The target was bacterial excinuclease ABC subunit A.

Target sequence: MILSYADKETERLSRGERVRRFLPFERVALRKLRQLELAASINDLRIPPGNRLEILQGDRFGQHSIRINDRFRICFRWTSAGPQDVEIVDYH

Starting nanobody, numbered sequentially along the chain: QWQLVESGGGLVQAGGSLRLSCTASGFTFSKYAMGWYRQTAGNEREWVAFIFTSGFTLYADSVKGRFTISRDNAKNTVYLQMNSLKPEDTAVYYCAALESSPQELLLENKWYWGQGTPVTVSS

Folding the sequences together gives this model.
Amino acid sequence: MILSYADKETERLSRGERVRRFLPFERVALRKLRQLELAASINDLRIPPGNRLEILQGDRFGQHSIRINDRFRICFRWTSAGPQDVEIVDYH
Amino acid sequence: QWQLVESGGGLVQAGGSLRLSCTASGFTFSKYAMGWYRQTAGNEREWVAFIFTSGFTLYADSVKGRFTISRDNAKNTVYLQMNSLKPEDTAVYYCAALESSPQELLLENKWYWGQGTPVTVSS
Repeated sequence: MILSYADKETERLSRGERVRRFLPFERVALRKLRQLELAASINDLRIPPGNRLEILQGDRFGQHSIRINDRFRICFRWTSAGPQDVEIVDYH
Repeated sequence: QWQLVESGGGLVQAGGSLRLSCTASGFTFSKYAMGWYRQTAGNEREWVAFIFTSGFTLYADSVKGRFTISRDNAKNTVYLQMNSLKPEDTAVYYCAALESSPQELLLENKWYWGQGTPVTVSS
């Protein structure tokens, strides 16, 4: 279960609203948000390998990411109660 | 000692169906994500389908709509129903188990693999 969002557009998308800047990858993003919602462990997110699960550094220390495409990722903090601060981030 | 035993492979004509089974022992089955990979000679194993402890499923694009993964935690068994089989589905199919652990380190060491069951799809 996703415990919190770091950004309102990501939260709106997760609730089923159309978000203009996410439209080109909306279907992929929703699938990955659904996976994140249902994950029992951080290990679940290693499948499929295209998620490219990573531990983040610097300003995002303590966070992980999974890939949407070459430009966008979903960033989050993993906790035993579920993911927090979930956010679709432009890695341009 | 853990074990994964696949069954149900064989020879089938294109358009046919097979049902693969994988029975697990030696670990708490309900706490593992379960899935299937396949491998052709000279190639790396490729993922096919996965079912998580929540019941959530994922499929490779090449099999989506034709294959269905399911699990029965009471029987410690995961199934792959393969319909509308094509010659390109010919491979050795491996059952895989991934521990759903809060630890993120060296996850490659958390995989359990079966011995594989060959599937041949003829024209």

All structures and binding effects were computed rather than measured.

The T53E, F56Y, L107W variant was predicted to be strongly affinity-reducing. In the starting design, the first reference, Phe56 of CDR2 lay against the target's helical Arg34, Gln35 and Leu38, while binder Thr53 and Leu107 only grazed the surface. The variant could not be placed reliably, leaving the cause open.

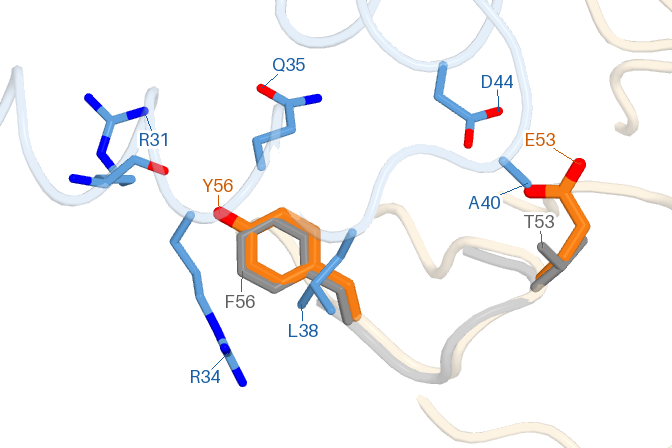
F56Y and T53E overlaid on the reference pose near target Arg34, Gln35, Leu38 and Ala40, with old side chains gray, new ones orange and target residues blue. Here and below, any dashes link polar atoms that lie close in one sampled model; the text goes by what most predictions agree on, which may be fewer bonds.

The F50Y, F52W, F56L variant was expected to bind far worse. Binder Phe50 and Phe52 had both covered target Ile47, with Phe52 also reaching Asp44. No dependable pose emerged despite conservative changes, suggesting that shape mattered somewhere among these rings.

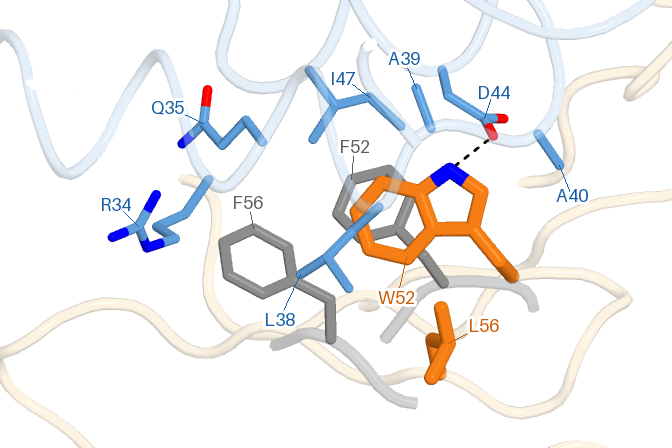
F52W and F56L beside target Gln35, Leu38, Asp44 and Ile47.

F50L, F56Y and L107V amounted to a major downgrade in predicted binding. They removed a ring from target Ile47 and added a hydroxyl to the ring against the helix. Either could have hurt, but there was no trustworthy complex to inspect.

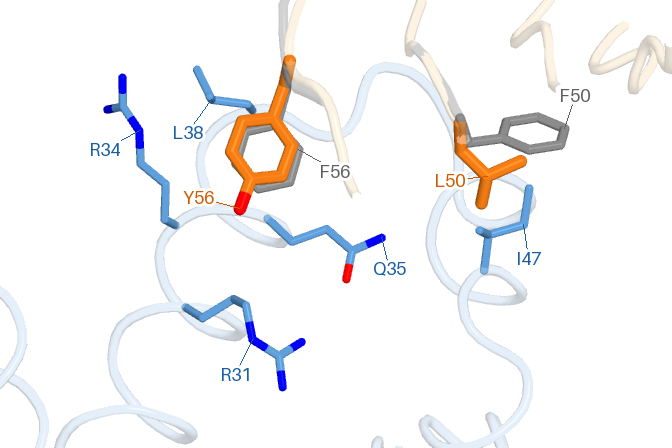
F56Y and F50L on the reference pose, near target Gln35, Leu38 and Ile47.

S54R with L107P improved predicted binding and became the reference. Where Ser54 had only brushed target Leu38, arginine hydrogen-bonded to the target's Ala39 backbone and rested on Ala40. Pro107 made little contact, but its CDR3 neighbours gained hydrogen bonds: Pro102 through its backbone to target Ser41 and Asn43, and Gln103 to the target's Ala40 backbone. Longer reach, a stiffer loop or both may have helped.

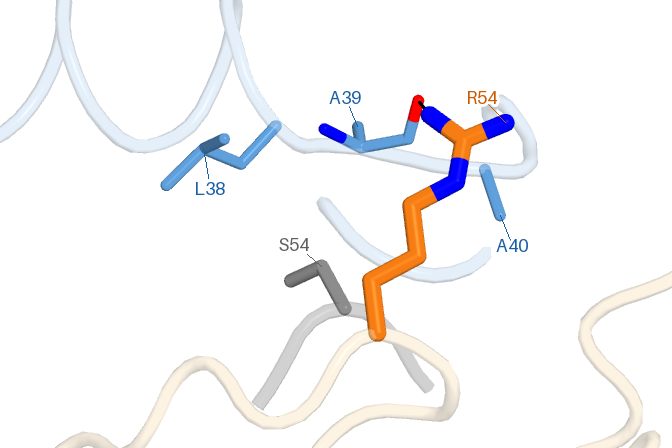
S54R beside target Leu38, Ala39 and Ala40.

A33D with F56T appeared to impair modelled binding severely. Asp33 put a negative charge beside target Asp44, and the short Thr56 lost hold of target Gln35 and Leu38. New salt bridges, from binder Arg54 to target Asp44 and binder Glu108 to target Arg46, evidently did not compensate.

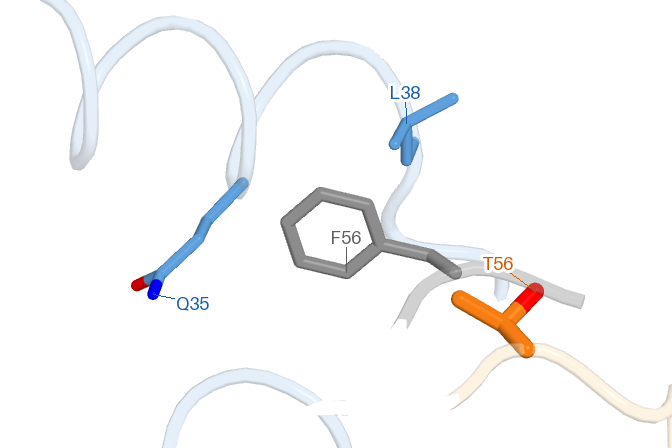
F56T beside target Gln35 and Leu38.

For E99H, S100R and Q103N, the computed verdict was strongly destabilizing for binding. Ser100 had hydrogen-bonded to target Asp44, and Gln103 had reached target Ala40, Trp78 and Ser80. Arginine may have been too bulky or asparagine too short, though no reliable pose was available to check.

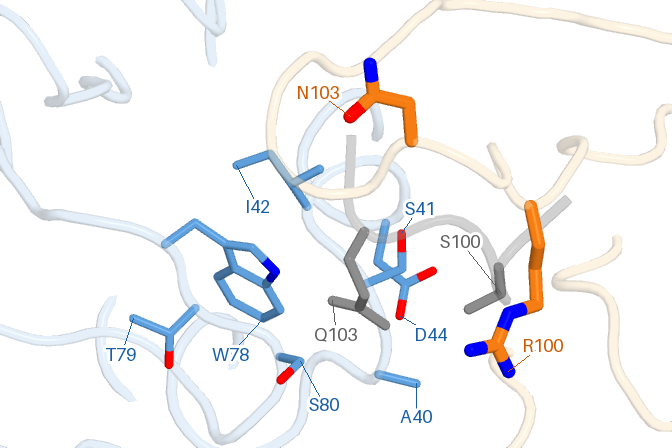
Q103N and S100R on the reference pose, near target Ala40, Asp44, Trp78 and Ser80.

R54T with E104R was predicted to be roughly affinity-neutral and was not kept. Thr54 gave up the hydrogen bond to target Ala39, which therefore seemed dispensable here. Position 104 held target Asn43 through its backbone, plausibly explaining why it tolerated a charge reversal.

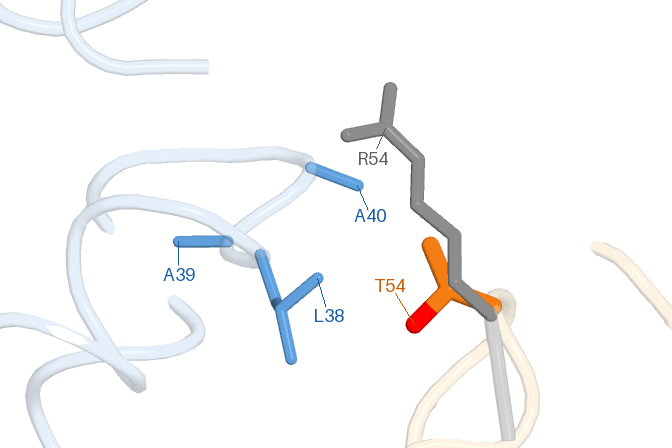
R54T beside target Leu38, Ala39 and Ala40.

The L58I, P102L, Q103Y variant bound far worse in the prediction. Tyr103 lost glutamine's hydrogen bonds to target Ala40 and Trp78, and Leu102 lost the backbone bond to target Asn43. These polar losses probably outweighed the added contact between Ile58 and target Pro48.

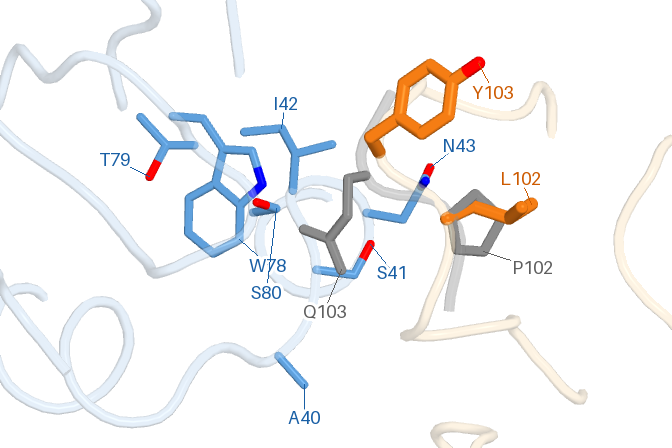
Q103Y and P102L near target Ala40, Ser41, Asn43 and Trp78.

A33I, L98I and N109E were an upgrade to predicted binding and were carried forward. Ile33 in CDR1 pressed against target Asp44, which alanine had scarcely reached. Ile98 largely withdrew from target Asn43, Arg46 and Ile47, and position 109 still had no steady partner. The pose shifted, bringing binder Arg54 onto target Leu38 and Ala39, and binder Phe56 onto target Arg31. Filling space at position 33 was a plausible contributor.

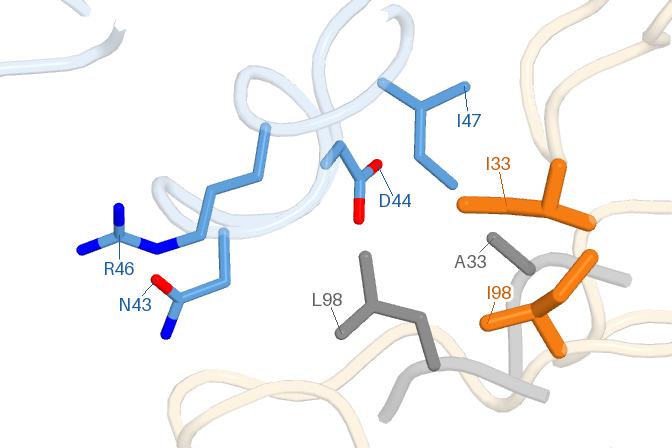
L98I and A33I near target Asn43, Asp44, Arg46 and Ile47.

R54Q, G55L and L58T greatly weakened predicted binding. Arg54 had lain along target Leu38 to Ala40, and Leu58 against target Pro48. Replacing glycine might also have strained the CDR2 turn, but without a credible pose that remained conjecture.

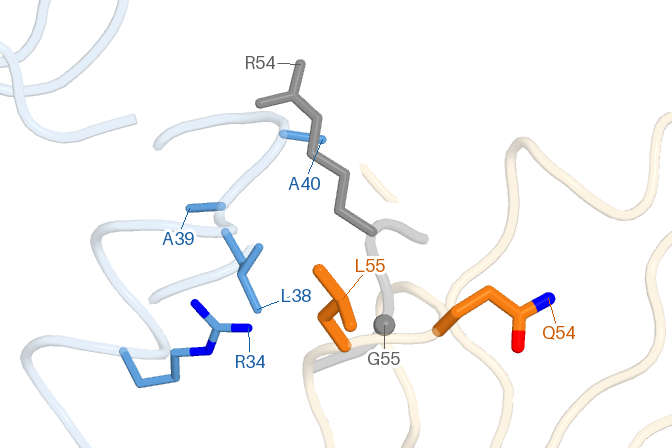
R54Q and G55L on the reference pose, near target Leu38, Ala39 and Ala40.

I33A with R54T appeared to impair modelled binding. Ala33 fell away from target Asp44, Thr54 lost the bond to target Ala39, and in the shifted pose binder Phe56 left target Arg31 and Arg34. Since R54T had been tolerated earlier, this pointed toward a role for Ile33, although the backgrounds differed.

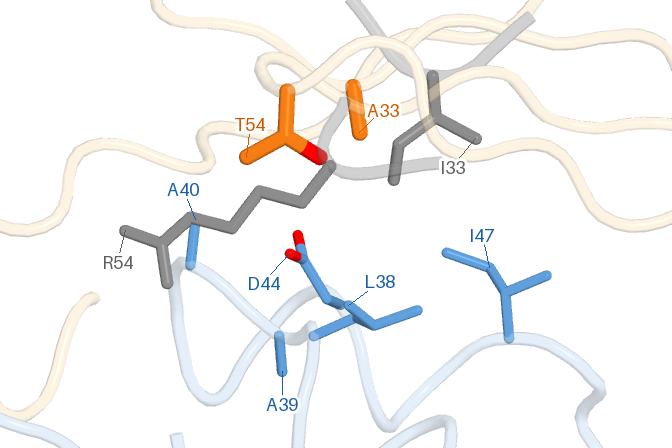
R54T and I33A near target Leu38, Ala39, Ala40 and Asp44.

The computed verdict on I33V, R54N and L58I was a sharply destabilized complex. Val33 contacted target Ile47 instead of Asp44, and Asn54 merely skimmed target Leu38. Ile58 touched both target Ile47 and Pro48, but the pose moved and binder Phe56 lost target Arg31. Extra contact around that hydrophobic patch apparently could not offset losses elsewhere.

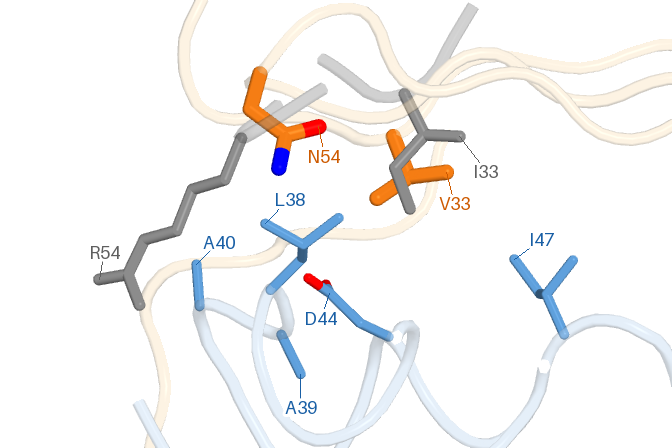
R54N and I33V near target Leu38, Ala39, Asp44 and Ile47.

F50R, F56E and S100H were together classed as strongly reducing predicted affinity. Charged side chains replaced the rings covering target Ile47 and Leu38, and the serine bonded to target Asp44 was gone. No convincing pose remained, consistent with the cost of burying charge against nonpolar surface.

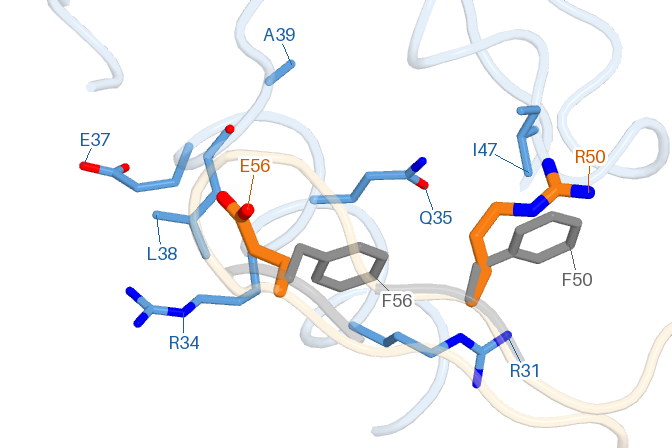
F56E and F50R on the reference pose, near target Arg34, Leu38 and Ile47.

The R54N, S101G, Q103S variant was expected to bind much more weakly. Asn54 hydrogen-bonded to the target's Leu38 backbone but lacked arginine's broad packing. Gly101 switched its backbone bond from target Ser41 to Asn43, while Ser103 lost its own bond to that asparagine. Smaller side chains and a looser CDR3 may both have counted.

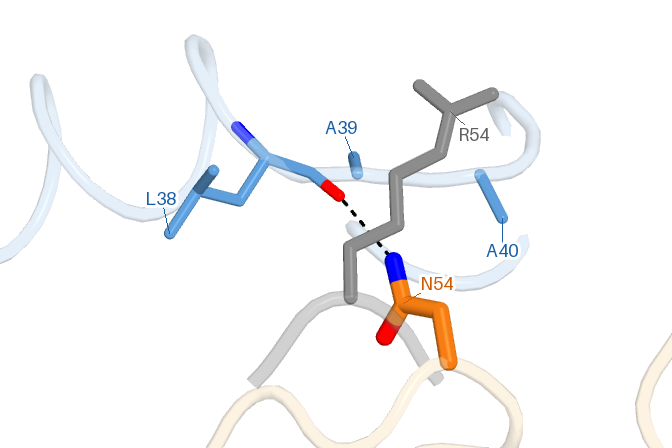
R54N beside target Leu38, Ala39 and Ala40.

F52A with R54E was a steep downgrade in predicted binding. Alanine removed the ring lying across target Asp44 and Ile47, and glutamate could not donate arginine's hydrogen bond to the target's Ala39 backbone. Both were plausible causes, though the variant's placement was uncertain.

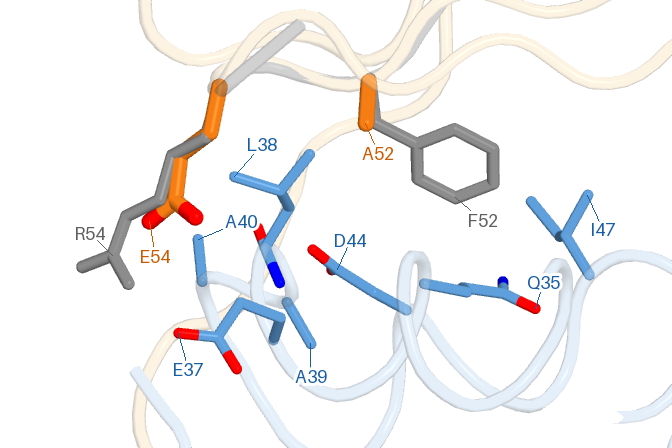
R54E and F52A on the reference pose, near target Ala39, Asp44 and Ile47.

R54W with F56Y weakened computed binding drastically. Trp54 covered target Leu38 to Ala40 and reached Asp44, but lost the backbone hydrogen bond. In the altered pose, Tyr56 retained only Leu38 of the target helix, so bulk at one site may have cost fit at the other.

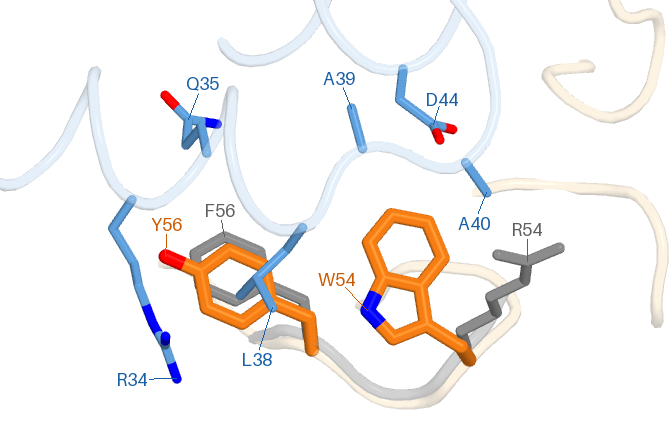
R54W and F56Y near target Gln35, Leu38, Ala39 and Asp44, with the old binder overlaid on the new pose.

P102H, E109N and W111E appeared to improve modelled binding, giving a new reference. His102 made backbone bonds to target Ser41 as well as Asn43. The restored Asn109, unlike glutamate, hydrogen-bonded to the target's Asn43 backbone and leaned on Arg46. Position 111 had no steady contact before or after, while binder Ile33 and Ile98 settled onto target Ile47. CDR3 seemed better seated, though no single change could be credited.

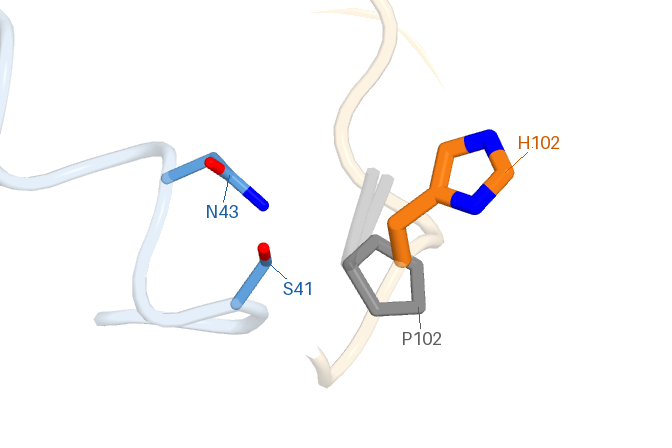
P102H beside target Ser41 and Asn43.

For F56Y, H102W and Q103L, the predicted verdict was heavily destabilizing for binding. Leucine could not reproduce the side-chain hydrogen bonding of Gln103 to target Ala40 and Trp78, and the other changes added bulk at contact sites. With no secure pose, their effects could not be traced.

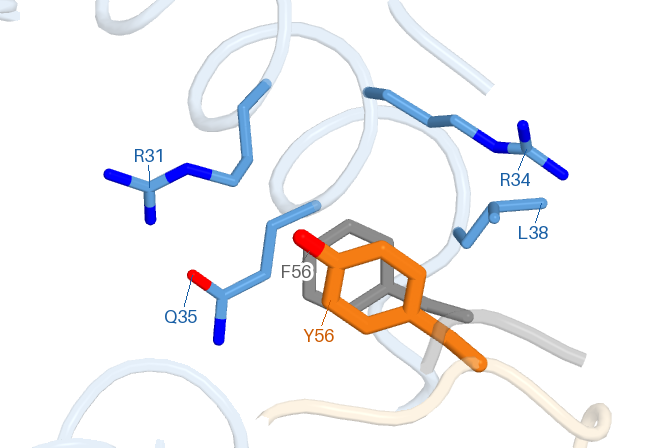
F56Y beside target Arg31, Arg34, Gln35 and Leu38.

F56Y with L106P was predicted to reduce affinity greatly. Tyr56 stayed on the target helix but lost Arg31. Pro106 lost leucine's packing on target Asn43 and its backbone bonds to Asn43 and Arg46, and neighbouring CDR3 bonds went too. Proline lacks an amide hydrogen and restricts the backbone, which probably suited this position poorly.

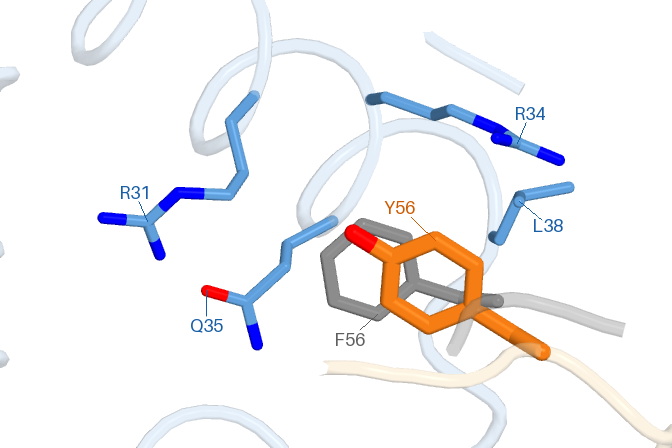
F56Y with target Arg31, Arg34, Gln35 and Leu38.

The best design overall was the P102H, E109N, W111E variant, which had a confidently modelled interface and was predicted to bind far better than the start. Its net changes were A33I, S54R, L98I, P102H, L107P and W111E.

Final sequence: QWQLVESGGGLVQAGGSLRLSCTASGFTFSKYIMGWYRQTAGNEREWVAFIFTRGFTLYADSVKGRFTISRDNAKNTVYLQMNSLKPEDTAVYYCAAIESSHQELLPENKEYWGQGTPVTVSS

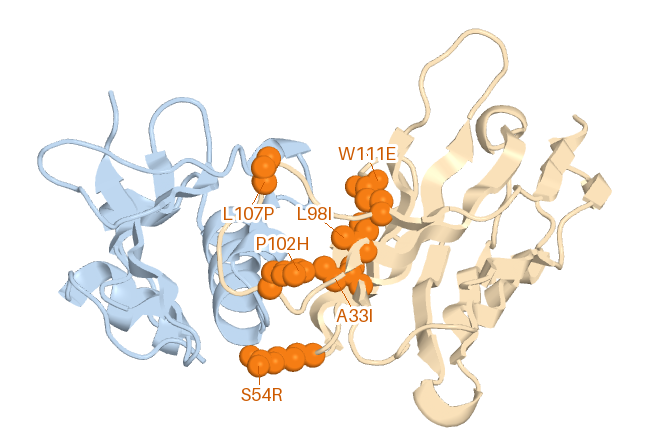
The final complex, with the target pale blue, the binder pale orange and side chains differing from the start as orange spheres.

Overall, the predictions favored a hydrophobic cover for target Ile47 and Pro48, built from binder Ile33, Trp47, Phe50, Phe52, Leu58 and Ile98. Against the target helix from Arg31 to Leu38 they favored binder Phe56: every variant replacing it fared far worse, even with tyrosine, though always alongside other changes. At binder position 54 the best designs had arginine reaching the target's Ala39 backbone, with threonine tolerated in one setting.

In CDR3 they favored polar precision: a small Ser100 for target Asp44, a long Gln103 amide for target Ala40 and Trp78, and Asn109 for target Asn43. The binder backbone from 102 to 107 supplied hydrogen bonds to target Ser41, Asn43 and Arg46. The predictions argued against shrinking or charging the CDR2 phenylalanines, placing an acid at binder position 33 beside target Asp44, replacing binder Gln103, or putting proline at binder position 106.